Shaping a minibinder against a bacterial VOC family protein

A glutamate projects from a helix of the target, a bacterial VOC family protein, amid small alanine and threonine side chains. Beyond it, the helix gives way to a loop with exposed backbone. A 64-residue minibinder is modelled across this site. Every structure and effect on binding described here comes from computation rather than experiment.

Target sequence: MSEGFDSQIIFFHTDDLELVHRFYGGVLGLPLALDQDVFRIYRTSPSAYLGFCTTTSPEFSAGAMITLVTDDVDGVAEKLTAAGAPCEKMPSPNPGFSIYNCFFRDPEGRMIEIQRFDDPGWDMSGR

Starting binder sequence: SKYSVNFLITPRTDDDGDTYYRVVAAVKDEDDPYNTRTVYSLEAATEEEAEELVAEIEEAADAL

Predicted complex (target, then binder):
């Protein structure tokens, strides 16, 4: 009867949970969903989360990129700019993928993509 | 200069459907992207005016 899972968490390693909180909870405004001292989990959407854990190895997070999907790409980019986050790509179209996106770095160097899909095939049902 | 300017100019649409430009600029230490000294949030009627605002902020930051 039921298909799929109730939610998804992507976990990353962090050396500094307070720095994570200042950026993900503060600058990006993501609600704190759970704090168990050695990790914190932030809600990105109704059924999706980012987790940050100190007891993992640094390689645990290597090579991953966070993509946050929103209609207000420019507004998020303005918040990140005001906070001093390094910008790798200013908000602009990428017609090859039918998106409008930007790239920033978080305080520990994680790549963060903020994007809107312009492809009508994008499934918005989980919003 | 010991300071750099992190900025963004974005086009916006007002209630009448006319385009204006939002300018966000953060003056920061060159070596620490999260050590922001001053943040500007301004609006301009044209892209040229927005670019002039950024240039003025950059010149002021160079004087620090």
């Amino acid at each position: 009867m039921s298909e799929g899972f109730d939610s998804q968490i992507i976990f990353f390693h962090t050396d500094d949970l307070e720095l994570v909180h200042r950026f993900y909870g503060g600058v990006l405004g993501l609600p704190l969903a759970l704090d168990q001292d050695v990790f914190r989990i932030y809600r990105t959407s109704p059924s999706a989360y980012l987790g940050f854990c100190t007891t993992t190895s640094p390689e645990f997070s290597a090579g991953a990129m966070i993509t946050l999907v929103t209609d207000d790409v420019d507004g998020v980019a303005e918040k990140l700019t005001a906070a001093g986050a390094p910008c790798e790509k200013m908000p602009s179209p990428n017609p090859g993928f039918s998106i409008y996106n930007c790239f920033f770095r978080d305080p520990e160097g994680r790549m963060i993509e903020i994007q809107r899909f312009d492809d009508p095939g994008w499934d918005m049902s989980g919003r | 200069s010991k300071y750099s300017v992190n900025f963004l100019i974005t086009p916006r649409t007002d209630d009448d459907g006319d385009t204006y430009y939002r300018v966000v600029a953060a003056v920061k230490d060159e070596d620490d992207p999260y050590n922001t000294r001053t943040v500007y949030s301004l609006e301009a009627a044209t892209e040229e005016e927005a670019e002039e605002l950024v240039a003025e902020i950059e010149e002021a930051a160079d004087a620090l």

The binder lays three strands against the helix, and its Thr10, Arg12 and Arg22 meet that glutamate, target Glu78. A binder loop carries Tyr34 toward target Pro86 and Pro107. All substitutions are in the binder, and all residues numbered above 64 belong to the target. Each mutant is built from, and compared with, the baseline, meaning the best design so far.

The first mutant is Phe7His/Tyr34His. Phe7 grazes target Thr81 and Met90, while Tyr34 nestles against target Phe23, Gly84, Ala85, Pro86, Asp106 and Pro107 and hydrogen-bonds to the Arg105 backbone. Compared with the baseline, this mutant shows a loss of predicted affinity. No reliable pose emerges. Histidine may fill the tyrosine's space poorly, but the two substitutions cannot be separated here.

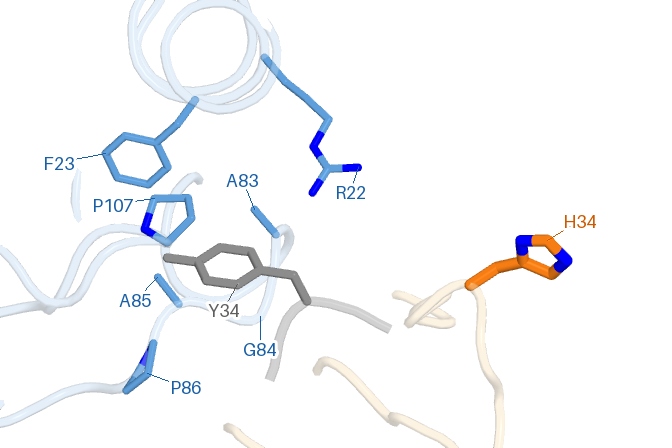
Tyr34His is overlaid on the baseline pose near target Phe23, Pro86 and Pro107, with the old side chain gray, the new one orange and target residues blue. Each close-up shows one of several predicted models, with close polar atoms joined by dashes; a bond that most other predictions lack is treated as absent in the text.

Arg22His alters a second-strand residue that lies against target Glu78 and forms a salt bridge with it. This variant is predicted to bind about as well, and the baseline stays. His22 hydrogen-bonds to Glu78, which suggests that another polar partner can stand in for this salt bridge.

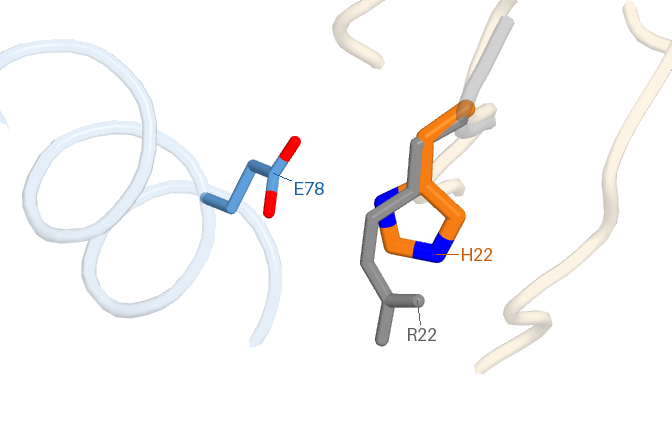
Arg22His is shown beside target Glu78.

Arg22Glu replaces the same partner of Glu78 with an acid. Predicted affinity turns out much lower, and the binder cannot be placed with confidence. Since histidine is tolerated, repulsion between carboxylates is a likelier cause than the loss of arginine itself.

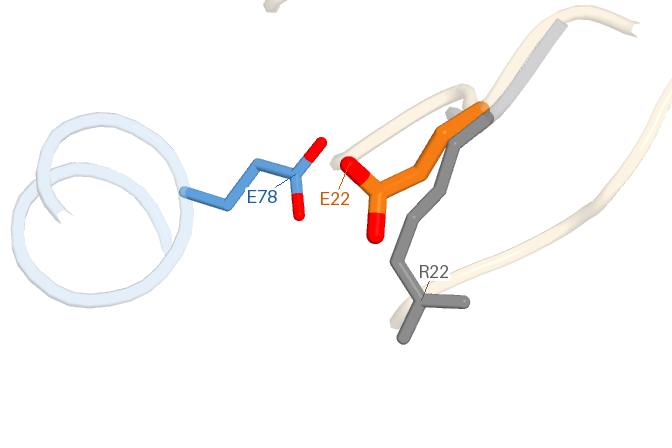
Arg22Glu is overlaid on the baseline pose beside target Glu78.

Asn6Tyr/Arg12His/Val39Ala changes residues along the length of the site. Asn6 hydrogen-bonds to the backbone of target Thr81 and Ala85, Arg12 forms a salt bridge with Glu78, and Val39 rests on Ala82. The consequence is that modelled binding worsens greatly, with no dependable pose. Both polar contacts and packing may suffer, and no single substitution can be blamed.

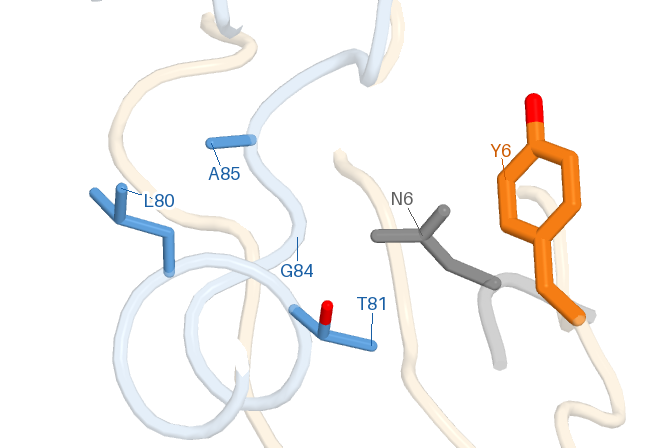
Asn6Tyr is overlaid on the baseline pose near target Thr81, Gly84 and Ala85.

Arg12Tyr exchanges the first-strand arginine that pairs with target Glu78 for an aromatic residue. In summary, the prediction is a setback. The pose is uncertain, but a neutral ring probably cannot replace the attraction between opposite charges.

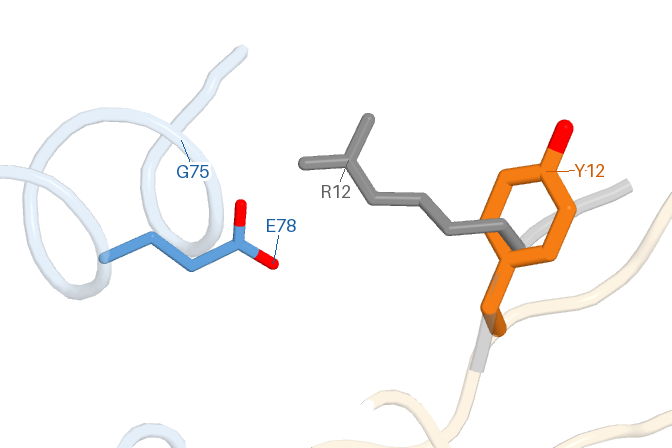
Arg12Tyr is shown with target Gly75 and Glu78.

Thr38Asp affects a third-strand residue with no persistent target contact. Relative to the baseline, computed affinity is essentially unchanged, and the substitution is not kept. Asp38 also stays clear of the target, which probably explains the tolerance. Elsewhere, binder Asn6 gains packing against Gly84, while binder Pro33 loses it against Pro86.

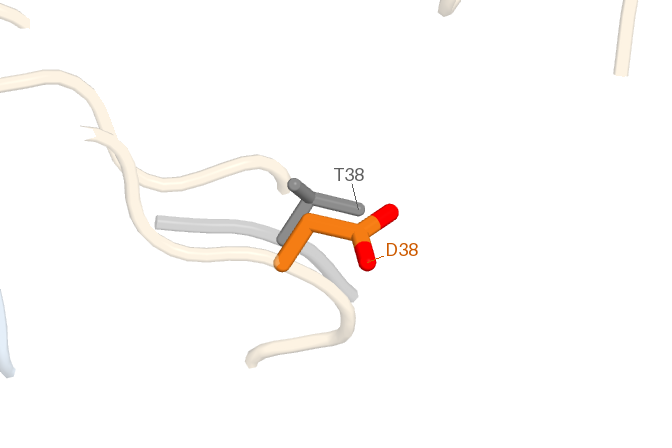
Thr38Asp is shown with no target residue close enough to draw.

Asn6Ser/Phe7Leu/Thr10Ile reworks the first strand. Asn6 bonds to target backbone, Phe7 makes only glancing contact, and Thr10 sits against Asp74 while hydrogen-bonding to Glu78. This variant is expected to bind far worse, and it has no settled pose. Serine may be too short to reach the backbone, and isoleucine lacks a hydroxyl for Glu78, though each one's share is unknown.

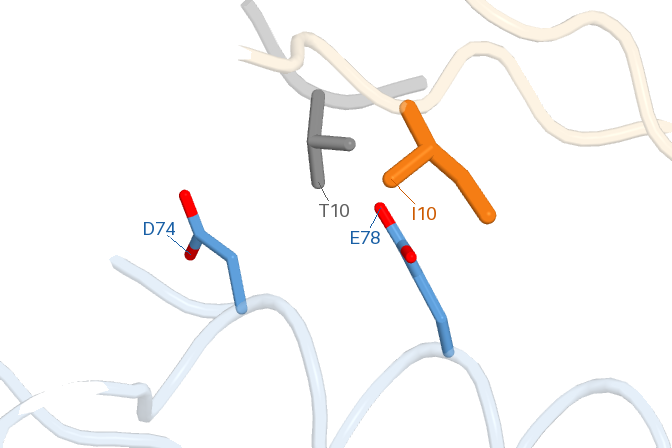
Thr10Ile is overlaid on the baseline pose near target Asp74 and Glu78.

Asn6Gln/Phe7Tyr lengthens the amide that bonds to target Thr81 and Ala85 and adds a hydroxyl to the ring that grazes Thr81 and Met90. Predicted affinity turns out higher, and this mutant becomes the baseline. Gln6 bonds to the backbone of Ala85 and Cys87, Tyr7 remains peripheral, and binder Lys28 now leans on Gly84. Glutamine's longer reach is a plausible reason, although neither substitution is tested alone.

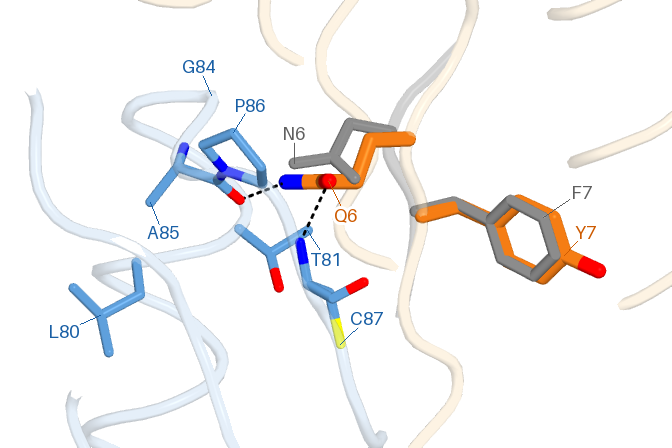
Asn6Gln/Phe7Tyr is shown with target Thr81, Ala85 and Cys87.

In Tyr7Thr/Arg22Tyr/Pro33Asn, the arginine pairs with target Glu78, whereas Tyr7 only brushes Thr81 and Met90, and Pro33 skims Ala83 and Gly84. The modelled consequence is much weaker binding, without a trustworthy pose. Losing the salt bridge alone seems insufficient, given Arg22His, so tyrosine's bulk or changes in strand and loop shape may contribute.

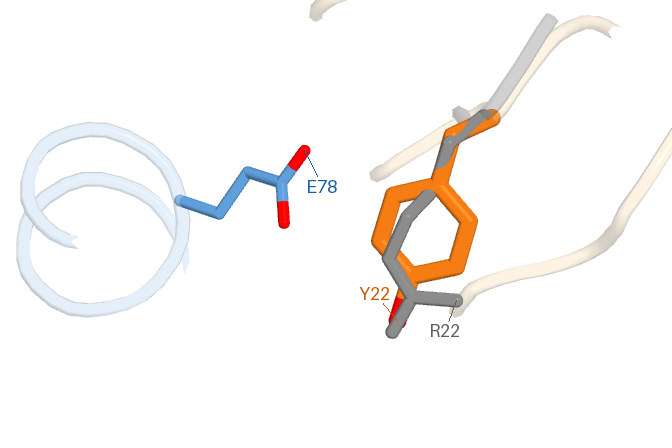
Arg22Tyr is overlaid on the baseline pose beside target Glu78.

Arg12Ala/Arg22Asp/Tyr34Arg replaces both arginines that pair with target Glu78 and the tyrosine lodged by Pro86 and Pro107. The prediction amounts to a large setback, with the binder's placement unresolved. An acid near Glu78 with neither arginine to offset it is probably unfavorable, and losing the ring may add to the cost.

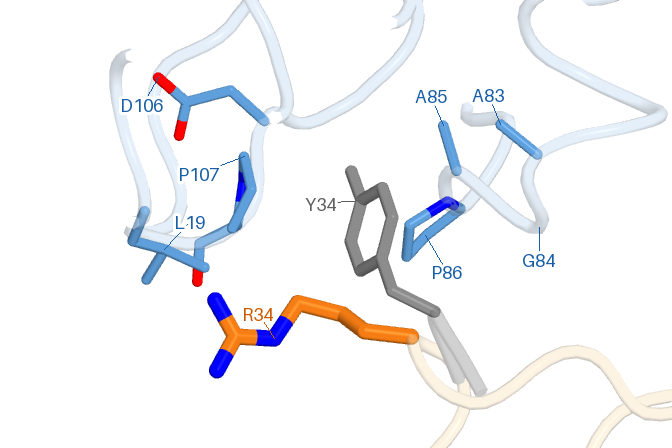
Tyr34Arg is overlaid on the baseline pose near target Pro86, Asp106 and Pro107.

In Asp18Glu/Val24Pro/Thr36Val, the old Asp18 has no lasting target contact, Val24 presses against Glu78, Thr81 and Ala82, and Thr36 brushes Ala82, Ala83 and Gly84. Against the baseline, this mutant shows a large loss of predicted affinity. Pro24 retains only Glu78, Val36 brushes Ala83 and Gly84, and Glu18 stays clear. Binder Leu8 loses its packing against Glu78, although Gln6 and Tyr34 gain bonds to the backbone of Thr81 and Asp106, respectively. Proline is the main suspect because it lacks the backbone NH used in strand pairing, but it is not isolated.

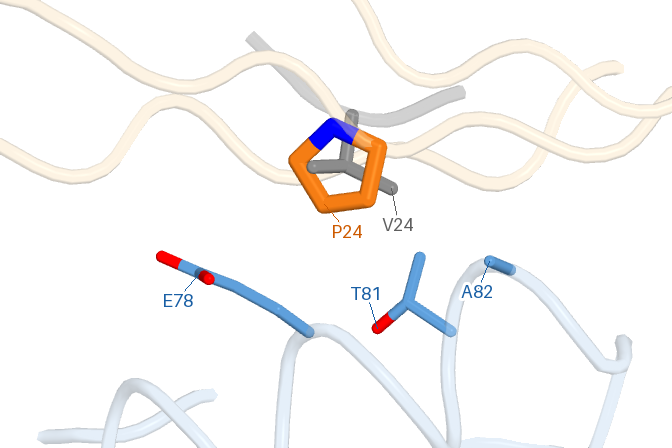
Val24Pro is shown with target Glu78, Thr81 and Ala82.

Gln6Met/Tyr7Phe/Ala26Leu replaces the amide bonded to target Ala85 and Cys87, restores the peripheral phenylalanine, and enlarges an alanine that just reaches Thr81, Ala82 and Gly84. This variant is predicted to bind far worse and yields no convincing pose. Methionine cannot reproduce the amide's hydrogen bonds, and leucine may crowd the end of the helix.

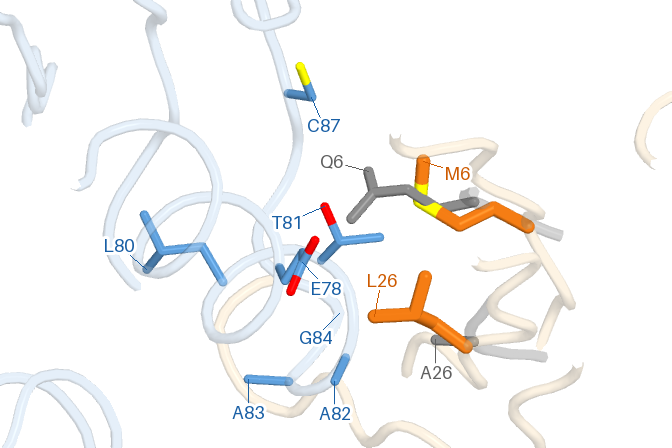
Gln6Met and Ala26Leu are overlaid on the baseline pose near target Thr81, Ala82, Gly84 and Cys87.

Leu8Phe changes a first-strand side chain seated among target Ala77, Glu78, Thr81, Met90 and Pro91. Computed affinity turns out much lower, and no pose is well supported. Both residues are hydrophobic, so the likely problem is shape, with a broad, rigid ring failing to fit where leucine does.

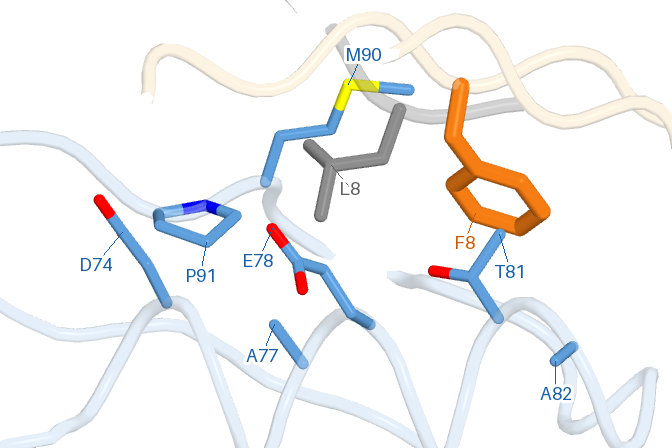
Leu8Phe is overlaid on the baseline pose among target Ala77, Thr81, Met90 and Pro91.

Tyr34Arg, now alone, replaces the ring that spans the target surface around Phe23, Pro86 and Pro107. As a consequence, predicted binding worsens. Arg34 keeps only Pro107, lying against it and bonding to its backbone, while binder Leu8 loses its packing with Met90. A flexible, charged chain apparently covers this patch less well than tyrosine.

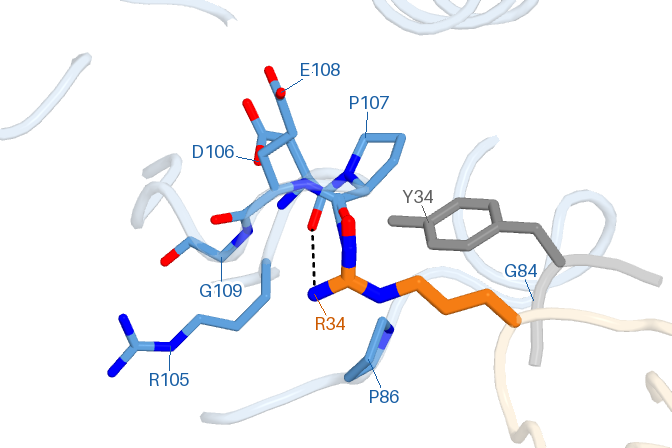
Tyr34Arg is shown with target Pro86, Arg105, Asp106 and Pro107.

Tyr34His puts a smaller ring on the same patch, where tyrosine also bonds to the target Arg105 backbone. Overall, the prediction is a setback. His34 still meets Pro86 and Pro107 but loses the hydrogen bond and the wider packing, suggesting that tyrosine's length and hydroxyl matter as well as its ring.

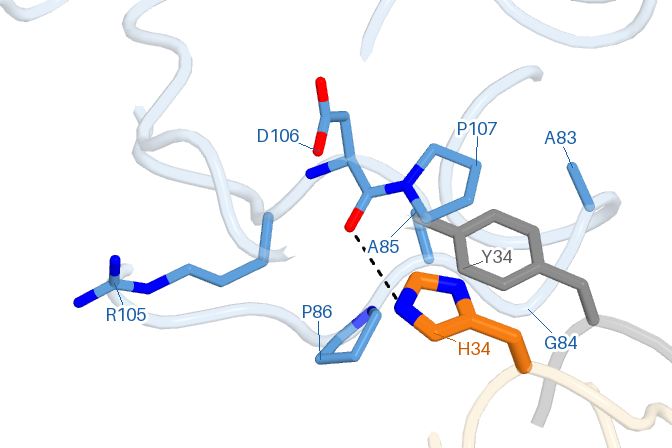
Tyr34His is shown with target Pro86, Arg105 and Pro107.

Arg12Lys/Ala26Ile/Lys28Glu changes a partner of target Glu78, the alanine near the helix end, and a lysine that rests on Gly84 and bonds to its backbone. Compared with the baseline, the mutant shows a steep loss of modelled affinity. Its contacts cannot be read reliably. Crowding at position 26 would also fit the earlier leucine mutant, but the shorter reach of Lys12 or the charge reversal at 28 could be responsible.

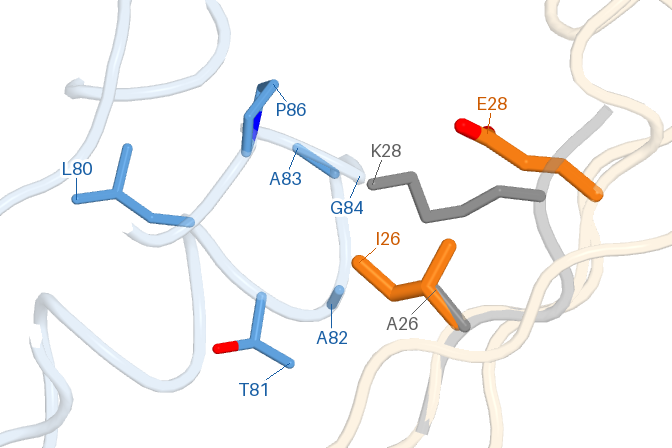
Ala26Ile and Lys28Glu are overlaid on the baseline pose near target Thr81, Ala82, Gly84 and Pro86.

Leu8Met/Tyr34Gly changes the leucine between the target helix and Met90 and Pro91, and removes the ring beside Pro86 and Pro107. This variant is expected to bind worse. Met8 keeps most of leucine's neighbors, trading Thr81 for Asp74, whereas Gly34 merely grazes Gly84. The missing ring is the likelier cause, though methionine's own effect is unknown.

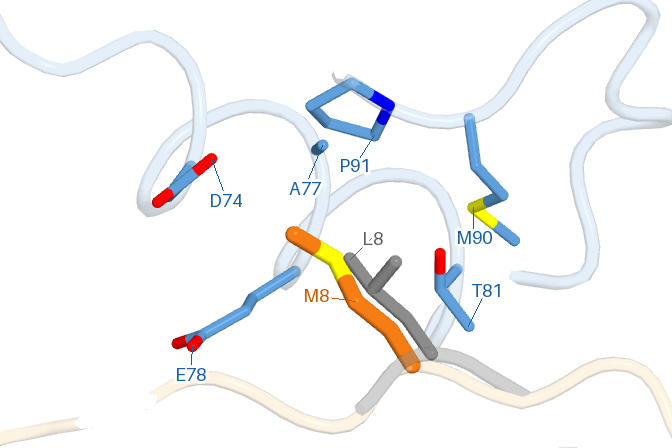
Leu8Met is shown with target Asp74, Ala77, Met90 and Pro91.

Thr36Val, by itself, swaps a hydroxyl for a methyl group on the loop residue that brushes target Ala82, Ala83 and Gly84. Predicted affinity turns out much higher, and this mutant becomes the baseline. Val36 makes the same faint contacts, so they do not explain the gain. A nonpolar group may suit the neighboring alanines or steady the loop. The earlier loss with Asp18Glu/Val24Pro/Thr36Val therefore points to the accompanying substitutions, showing how a combination can hide a useful change.

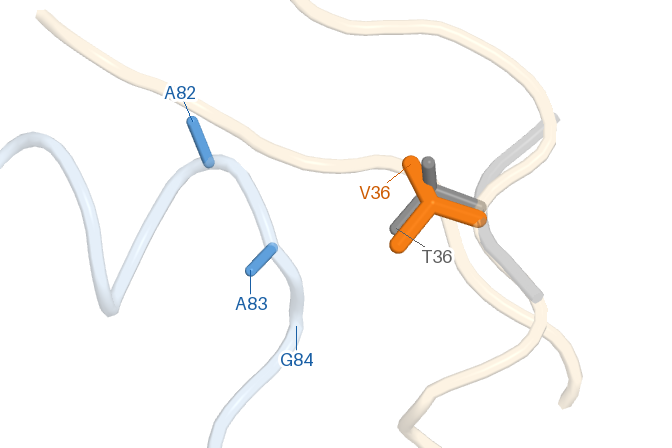
Thr36Val is shown with target Ala82, Ala83 and Gly84.

Ser4Thr/Asp31Glu/Ser41Tyr alters residues in the first strand, a loop and the third strand, none in regular contact with the target. The consequence is that predicted binding improves, and all three are kept. Tyr41 just reaches Ala82, while Thr4 and Glu31 remain off the interface. Binder Gln6 recovers its bond to the Cys87 backbone, which seems to come and go between models, and Leu8 loses its packing with Met90. These shifts offer no clear explanation, although threonine and tyrosine both tend to favor strands.

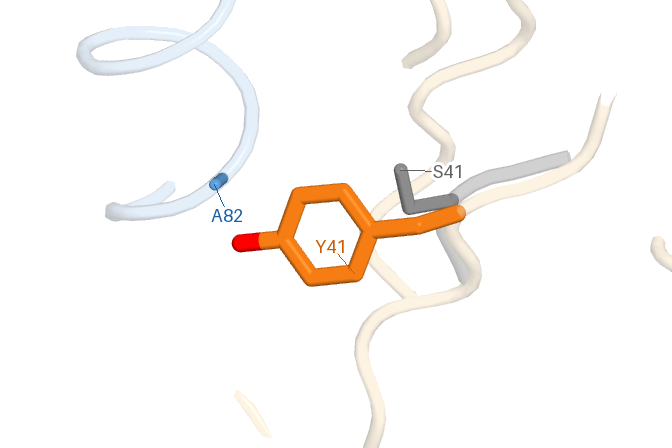
Ser41Tyr is shown beside target Ala82.

This last mutant is the best design overall, carrying Ser4Thr/Asn6Gln/Phe7Tyr/Asp31Glu/Thr36Val/Ser41Tyr. It is predicted to bind far better than the starting binder, and its interface is modelled with confidence.

Final binder sequence: SKYTVQYLITPRTDDDGDTYYRVVAAVKDEEDPYNVRTVYYLEAATEEEAEELVAEIEEAADAL

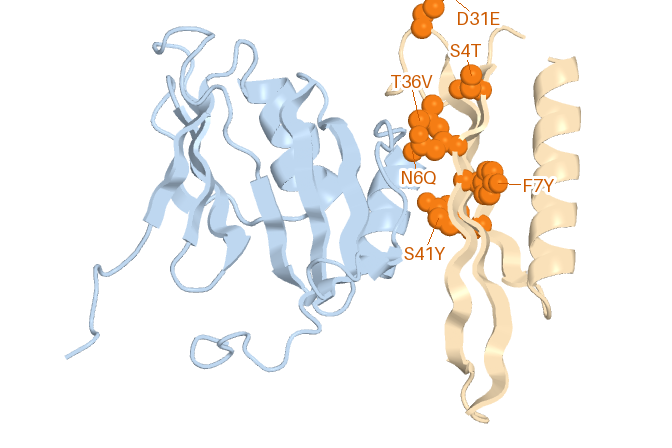
The whole final complex is shown with the target pale blue, the binder pale orange and the side chains that differ from the start as orange spheres.

The predictions favor a binder that surrounds target Glu78 with positive charges and hydrogen-bond donors: threonine at 10, arginine at 12, and arginine or histidine at 22. Along the helix they favor modest aliphatic side chains, with leucine at 8 and the valines at 24 and 39 retained. Tyrosine at 34 is preferred over every replacement tried, covering target Pro86 and Pro107 while reaching the Arg105 backbone. Binder Gln6 and Lys28 supply hydrogen bonds to the exposed backbone beyond the helix, and valine at 36 gives the only predicted gain traceable to a single substitution.

The predictions disfavor an acid at binder position 22, phenylalanine at 8, tyrosine at 12 and the loss of Tyr34. With less certainty, because the evidence comes from combined substitutions, they also argue against proline at 24, bulky residues at 26 and giving up the side-chain amide at 6.